# Nanobody substitutions at a helical site on a phage tail assembly chaperone-like protein

A helical surface that mixes exposed nonpolar side chains with charged ones poses a chemical problem: a binder must exclude water from the first without leaving the second buried and unpaired. The site studied here belongs to the phage tail assembly chaperone-like domain-containing protein of *Moritella viscosa*, and the binder is a nanobody. All structures and binding changes are computed predictions, unconfirmed by measurement.

Target sequence: MQENNTNSELGYLDAEMANETKWSTVRVIRDAKLKATDWLVIKYMGSGESLPDAWKQYRSTLRDIPQSGVEPDAIVWPLKPAIS

Starting nanobody: EVQLVESGGGLVQPGGSLRLSCAASGVSFRYYSSGWFRQAPGKGREFVATHNSGILGVRTNYADSVKGRFTISRDNAGNSVYLQMNSLRAEDTAVYYCLFSRRILGSDDGYEIYWGQGTQVTVSS

The two are predicted to dock like this:
Amino acid sequence: MQENNTNSELGYLDAEMANETKWSTVRVIRDAKLKATDWLVIKYMGSGESLPDAWKQYRSTLRDIPQSGVEPDAIVWPLKPAIS
Amino acid sequence: EVQLVESGGGLVQPGGSLRLSCAASGVSFRYYSSGWFRQAPGKGREFVATHNSGILGVRTNYADSVKGRFTISRDNAGNSVYLQMNSLRAEDTAVYYCLFSRRILGSDDGYEIYWGQGTQVTVSS
């Protein structure tokens, strides 16, 4: 004998596990995009210069994506600034 | 104690080639980013190249002024980074510095940097 509450609870748990898997994927992509910018931090730091504000904002937006309040499927990835 | 020693500099004619080496010791630099900078007399220190290893493979980046002429590489088994410089020009004359760098754990903006003492490259007829 199955109850509607039991089926709804299992469906909720399945949805929560799928959502956490999506967030794990988002974090991997975000980390890869951050790592791709490390050379620019080294370039400017080694020259005694500040990282340009556009790149600071890009990195900050990437870091904050998990706390942004949007669902994983609704994430819009920021565009890379132009490299000068 | 950490030490970085550059070598391979010297006097070369325009169009010539040189290979710079940077040997790092004191700690393992296996997971550090590495690179080369240069400084001509009376000028600020200028980015030349970076070599970054990661799970997705090696990434290299070059200043526009050296792209296609210079190649950065790294000894995977050791603590050495190299700069192959081809088609050298007078404007490449500078002291060349190697570096190793990594992000400090738990910091978004903190980076460790170790610099070499420099090797002179002079391109002259």

Numbering is sequential along each chain and follows no antibody scheme. Residues belong to the nanobody unless assigned to the target; both chains start with an R59.

Initially, framework residues F37, R45, F47, N61 and W115 together contact target W39, I42, K43, G46 and S47. CDR2 meets target A36 and W39, while CDR3 reaches target D38, V41, I42, M45, R59 and R63. Each mutant is made from, and compared with, the best design so far, called the template.

## Mutant 1

With R59V in CDR2 and S107P and I113L in CDR3, the nanobody is predicted to bind more tightly. V59 gives up the arginine's packing on target A36, P107 gains a backbone hydrogen bond to target R63, and L113 keeps the contact with target M45. R103 also forms a salt bridge with target D38. Proline may steady the loop, but the contributions cannot be separated. This mutant becomes the template.

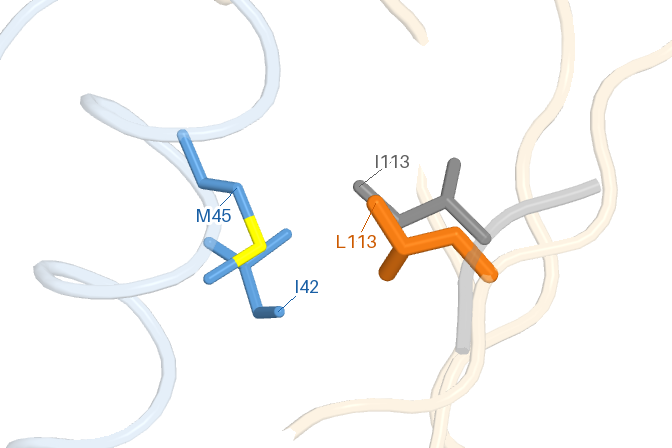
I113L beside target I42 and M45, with the old side chain gray, the new one orange and target residues blue. The close-ups each come from a single predicted structure, whose polar contacts are dashed; a bond that most other predictions lack is treated as absent in the text.

## Mutant 2

L99W and D109Y, both in CDR3, give what is expected to be a weaker binder. W99 packs on target I42, which leucine only grazed. Y109 rests on target R63 but lacks the aspartate's salt bridges to target R59 and R63. Either the added bulk or the lost charge could be responsible, and the template stays.

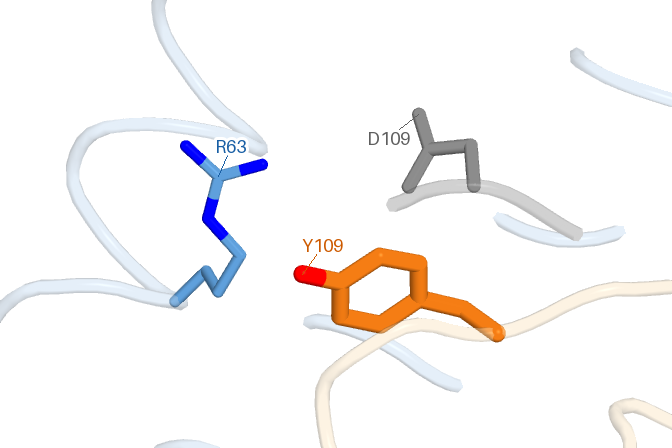
D109Y near target R63, with the old binder overlaid on the new pose.

## Mutant 3

Combining T50P in CDR2 with P107K and Y111N is predicted to make binding much weaker. Y111, in CDR3, hydrogen-bonds to target D38 and R59 and covers target D38, V41, I42 and M45; asparagine reaches only target V41. P50 still meets target W39, but K107 loses the backbone bond to target R63, and the pose shifts. Removing the ring plausibly uncovers a nonpolar patch. None of the substitutions is kept.

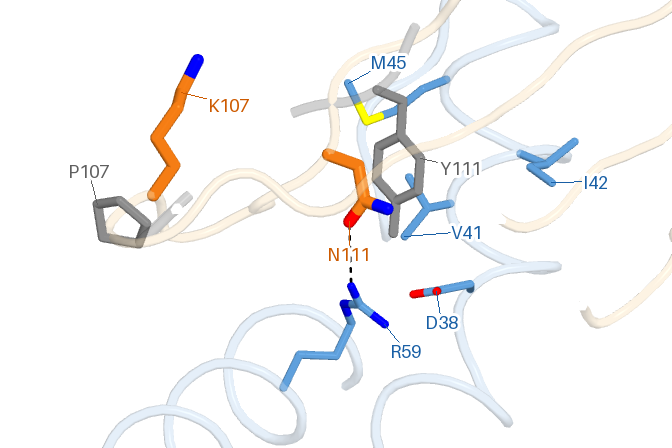
Y111N and P107K with target D38, V41, I42, M45 and R59.

## Mutant 4

T50L and G54Y in CDR2, together with D109Y, leave predicted binding about the same. L50 extends from target W39 to I42, and Y54 packs on target K35 and hydrogen-bonds to target D38, whereas Y109 loses both salt bridges. Gains may offset losses, or L99W may have been the greater burden in mutant 2. The template stays.

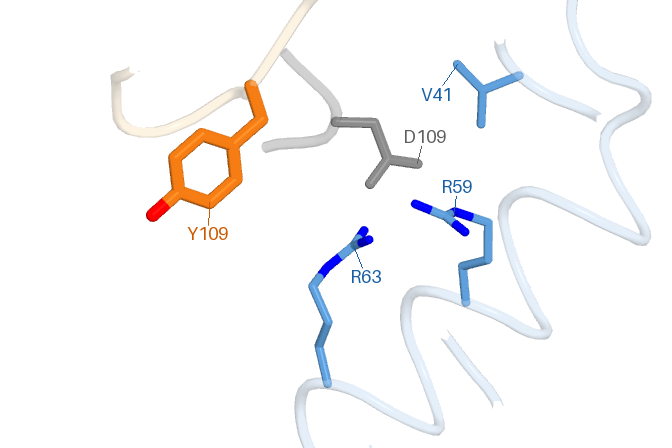
D109Y with target V41, R59 and R63.

## Mutant 5

The P107R and L113G mutant is expected to bind about as well as the template, which is retained. R107 keeps the backbone bond to target R63 and adds a salt bridge with target D64. Glycine abandons target M45, and R103 separates from target D38. Packing at position 113 thus appears dispensable in this combination.

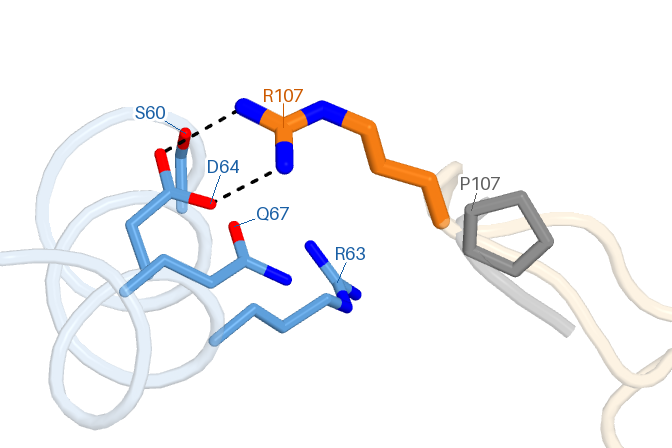
P107R with target S60, R63, D64 and Q67.

## Mutant 6

T50V, P107Y and Y111R yield a nanobody predicted to bind more weakly. V50 adds packing on target I42, but Y107 loses the backbone bond to target R63 and R111 merely brushes target M45. The pose shifts, bringing CDR2 onto target K35 and breaking the D109 salt bridges. A flexible, charged side chain probably replaces the ring poorly. The mutant is dropped.

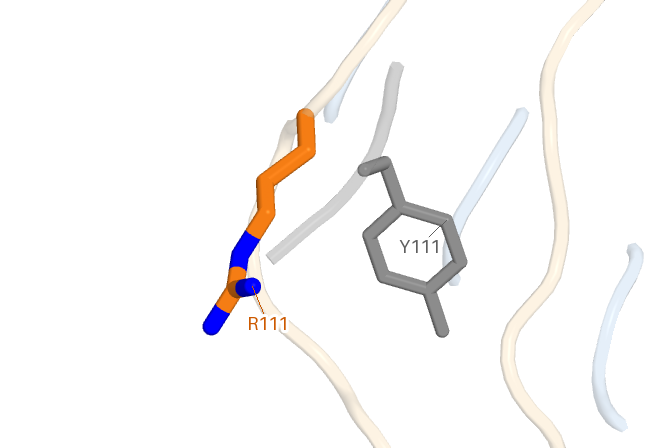
Y111R, with the old binder overlaid on the new pose and no target residue close enough to draw.

## Mutant 7

R103A with Y111F, both in CDR3, makes little predicted difference to binding. Alanine removes the salt bridge to target D38, but also a positive charge near target R59. F111 lacks the tyrosine's hydrogen bonds yet still packs on target D38, V41 and M45, suggesting that the ring matters more than the hydroxyl. The template stays.

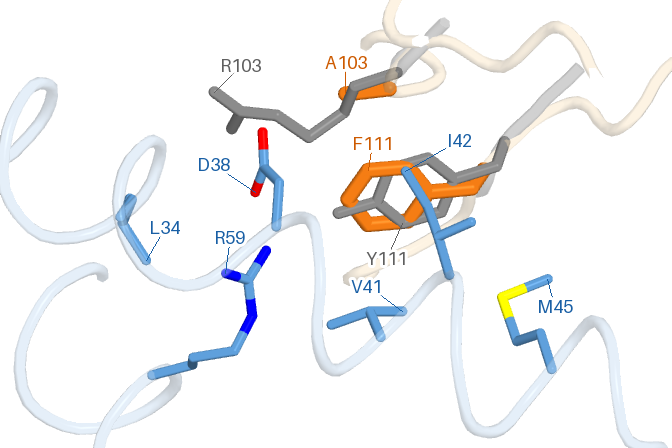
Y111F and R103A with target L34, D38, V41, I42, M45 and R59.

## Mutant 8

Binding is also expected to hold steady with D109P and Y111W. Tryptophan covers the same target residues as tyrosine, D38, V41, I42 and M45, without its hydrogen bonds. P109 makes no lasting contact, so the salt bridges to target R59 and R63 again seem expendable, perhaps because water competes for exposed charges. Neither substitution is carried forward.

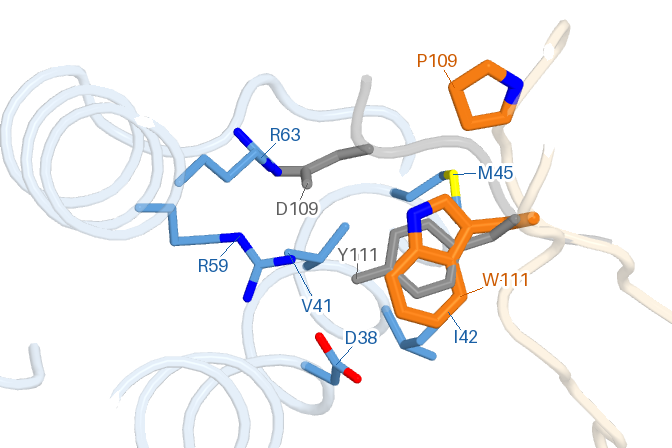
Y111W and D109P with target D38, V41, I42, M45, R59 and R63.

## Mutant 9

Pairing G54D with Y111F gives what is expected to be a stronger binder. F111 retains the packing on target D38, V41, I42 and M45 while shedding the hydrogen bonds. D54, like glycine, makes only marginal contact with target K35, though its charge may attract the lysine from a distance. The contacts do not clearly explain the gain, and Y111F brought none alongside R103A. This mutant becomes the template.

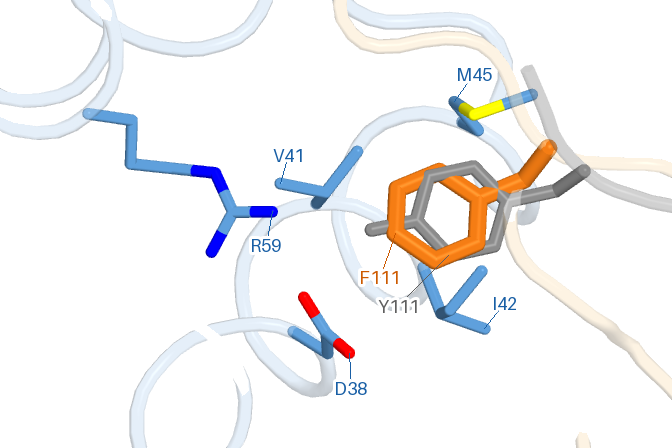
Y111F with target D38, V41, I42, M45 and R59.

## Mutant 10

The CDR3 substitutions R103K, P107H and D109N leave predicted affinity essentially unchanged. K103 loses the salt bridge to target D38, and H107 has no stable contact. N109 exchanges its salt bridges for packing on target V41 and a hydrogen bond to target R59, while D108 pairs with target R63. The loop seems to have alternative polar arrangements. The template stays.

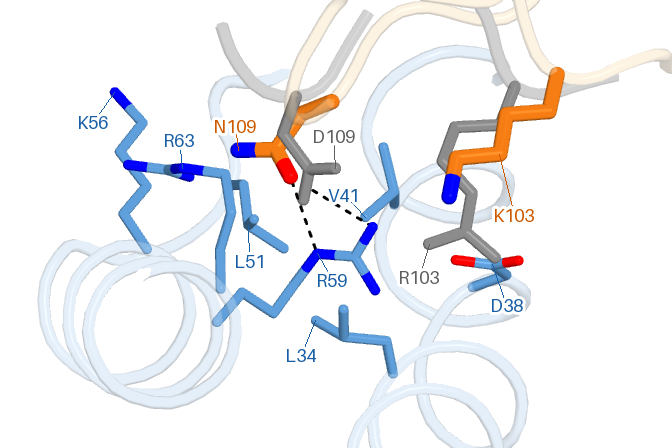
D109N and R103K with target L34, D38, V41, L51, K56, R59 and R63.

## Mutant 11

With S101M and F111I in CDR3, the nanobody is predicted to bind far more weakly. Methionine spreads from target I42 onto D38 and V41, while I111 keeps only target V41 and M45. The pose shifts, and the framework loses contacts with target W39 and S47. A branched side chain may fit less well than a flat ring, or methionine may crowd the interface. Both are discarded.

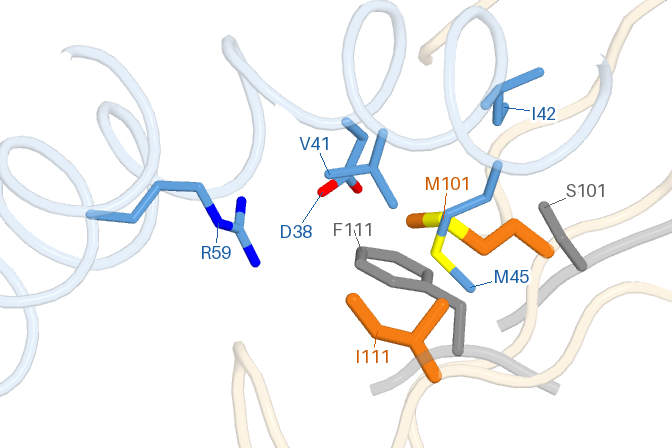
F111I and S101M with target D38, V41, I42, M45 and R59.

## Mutant 12

A much weaker binder is expected from R103L and F111H. L103 trades its salt bridge for packing on target D38 and V41, and H111 contacts only target M45. Because mutants 7 and 10 tolerate losing that bridge, the smaller, more polar ring is the likelier cause, although leucine against a carboxylate may also be costly. The template stays.

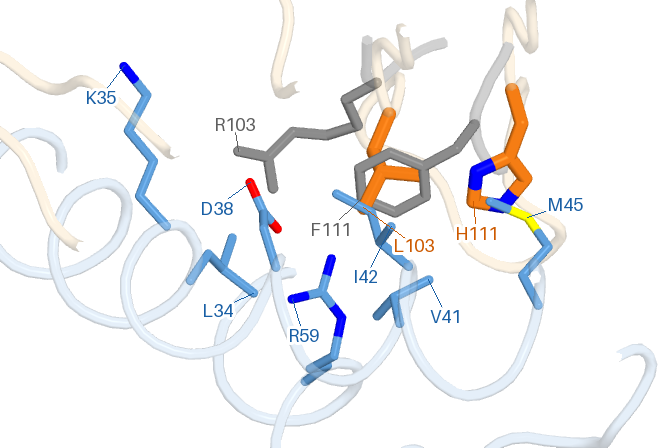
F111H and R103L with target L34, K35, D38, V41, I42, M45 and R59.

## Mutant 13

S33I in CDR1 and V59R, which restores the starting residue, are predicted to tighten binding. Serine made no steady contact, whereas I33 packs on target D38, W39 and I42. Neighboring Y32 now packs on and hydrogen-bonds to target D38, and L99 meets target I42. Nanobody R59 only skims target K35 and A36, so nonpolar burial by I33 is the likelier explanation, though it is not tested alone. This mutant becomes the template.

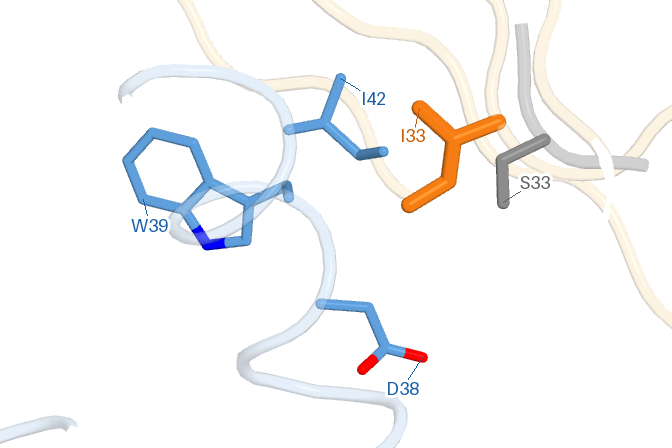
S33I with target D38, W39 and I42.

## Mutant 14

Nanobody substitutions R59W and L113M produce no clear change in expected binding. W59 finds no stable partner, while M113 extends from target M45 to I42 and G46. D54 gains a salt bridge with target K35, but Y32 leaves target D38 and I33 leaves target W39, possibly canceling the gains. The template stays.

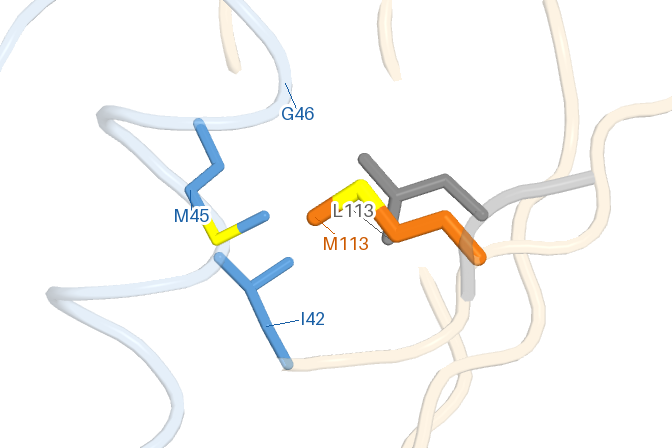
L113M with target I42, M45 and G46.

## Mutant 15

The S101R and F111L mutant is predicted to bind more weakly. R101 packs on target I42, placing a charge near nonpolar surface. L111, like isoleucine earlier, holds target V41 and M45 but releases D38 and I42, and CDR1 loses contacts too. Hydrophobicity alone seems insufficient at position 111, although both aliphatic variants also carry a larger residue at 101. Neither substitution is kept.

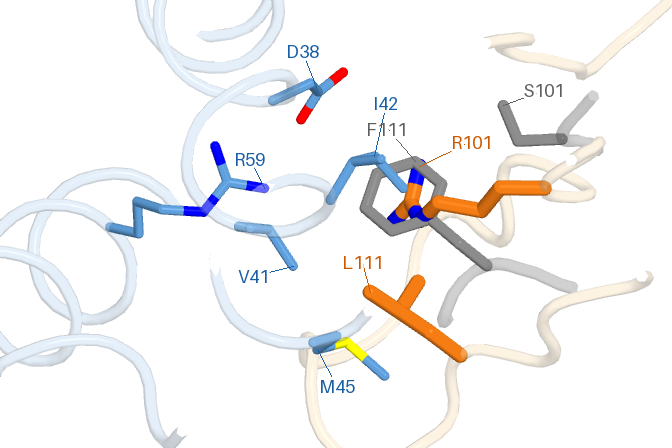
F111L and S101R with target D38, V41, I42, M45 and R59.

## Mutant 16

T50Y with D109Q is expected to bind about as tightly as the template, which stays. Y50 extends from target W39 to D38 and I42, but Y32 and I33 both lose target D38, so the ring may simply take over surface already covered. Q109 packs on target R63 in place of the salt bridges.

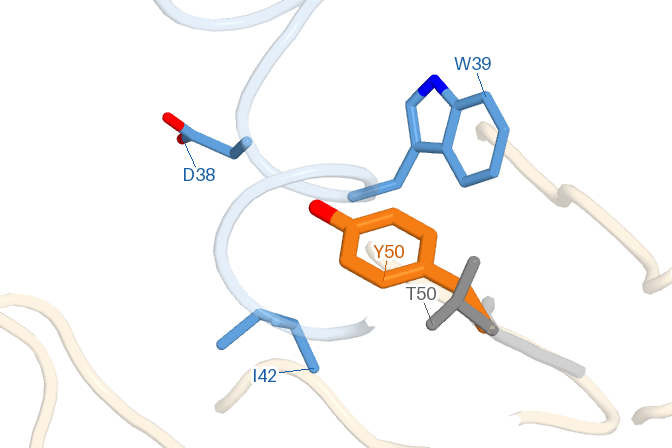
T50Y with target D38, W39 and I42.

## Mutant 17

Y32L in CDR1, with L99I and S101G, leaves predicted binding roughly level. L32 loses target D38, I99 only grazes target I42, and G101 has no steady contact. Meanwhile F37 regains target I42, D54 packs on target K35 and N61 hydrogen-bonds to target W39, which may compensate. The template is retained.

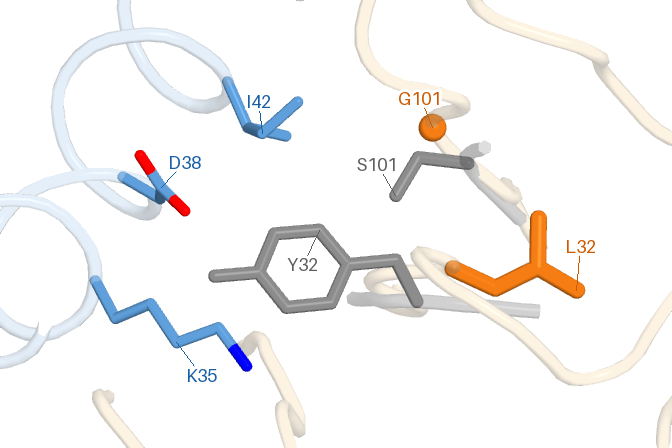
Y32L and S101G with target K35, D38 and I42.

## Mutant 18

For S101A, P107S and E112R, all in CDR3, expected binding is again about the same. Alanine packs on target I42 with little added bulk, and S107 has no lasting contact. Position 112 makes none with either charge, which may explain why reversal is tolerated. D54 pairs with target K35 as CDR1 loses contacts. The template stays.

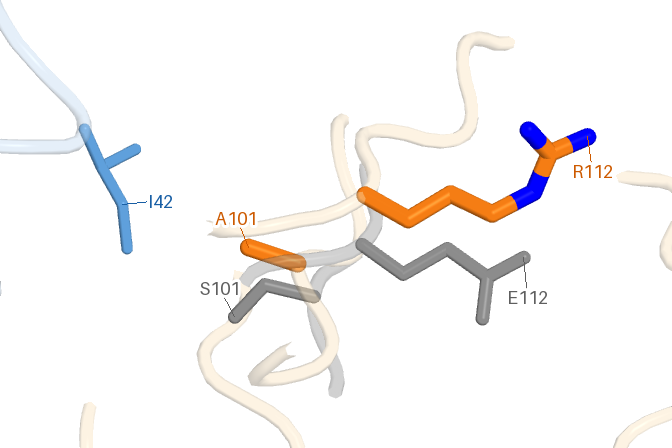
S101A and E112R with target I42.

## The final design and what the site favors

Mutant 13 is the best design overall, differing from the start by S33I, G54D, S107P, Y111F and I113L. It is predicted to bind much more tightly than the starting nanobody, with moderate confidence in the modelled interface.

Final nanobody: EVQLVESGGGLVQPGGSLRLSCAASGVSFRYYISGWFRQAPGKGREFVATHNSDILGVRTNYADSVKGRFTISRDNAGNSVYLQMNSLRAEDTAVYYCLFSRRILGPDDGFELYWGQGTQVTVSS

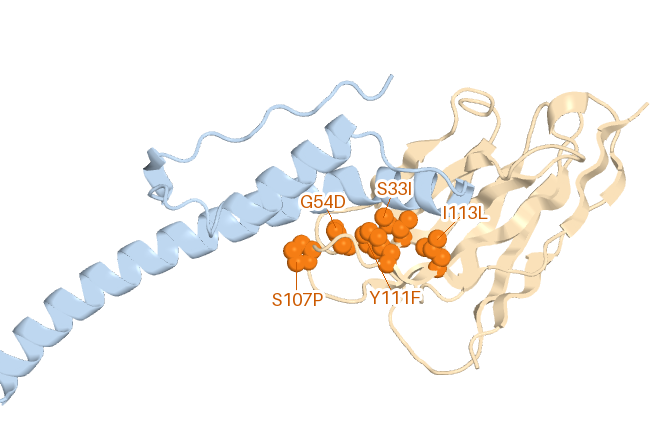
The final complex, with the target pale blue, the nanobody pale orange and side chains that differ from the start as orange spheres.

The predictions favor covering target W39, V41, I42 and M45 with nonpolar side chains. The clearest preference is for phenylalanine, tyrosine or tryptophan at nanobody position 111. Every mutant with asparagine, arginine, histidine, isoleucine or leucine there is predicted to bind more weakly, although each carries other substitutions. Isoleucine at 33 appears to suit the adjoining target surface around D38, W39 and I42, while framework F37, R45, F47, N61 and W115 support the pose.

The polar contacts look more negotiable. Y32 and R103 with target D38, and D109 with target R59 and R63, can each be lost without a predicted penalty in some combinations. Position 113 also accepts varied side chains, and 50 accepts threonine, leucine or tyrosine. The predictions favor keeping 101 small and 99 aliphatic, and, above all, avoiding loss of the large aromatic ring at 111.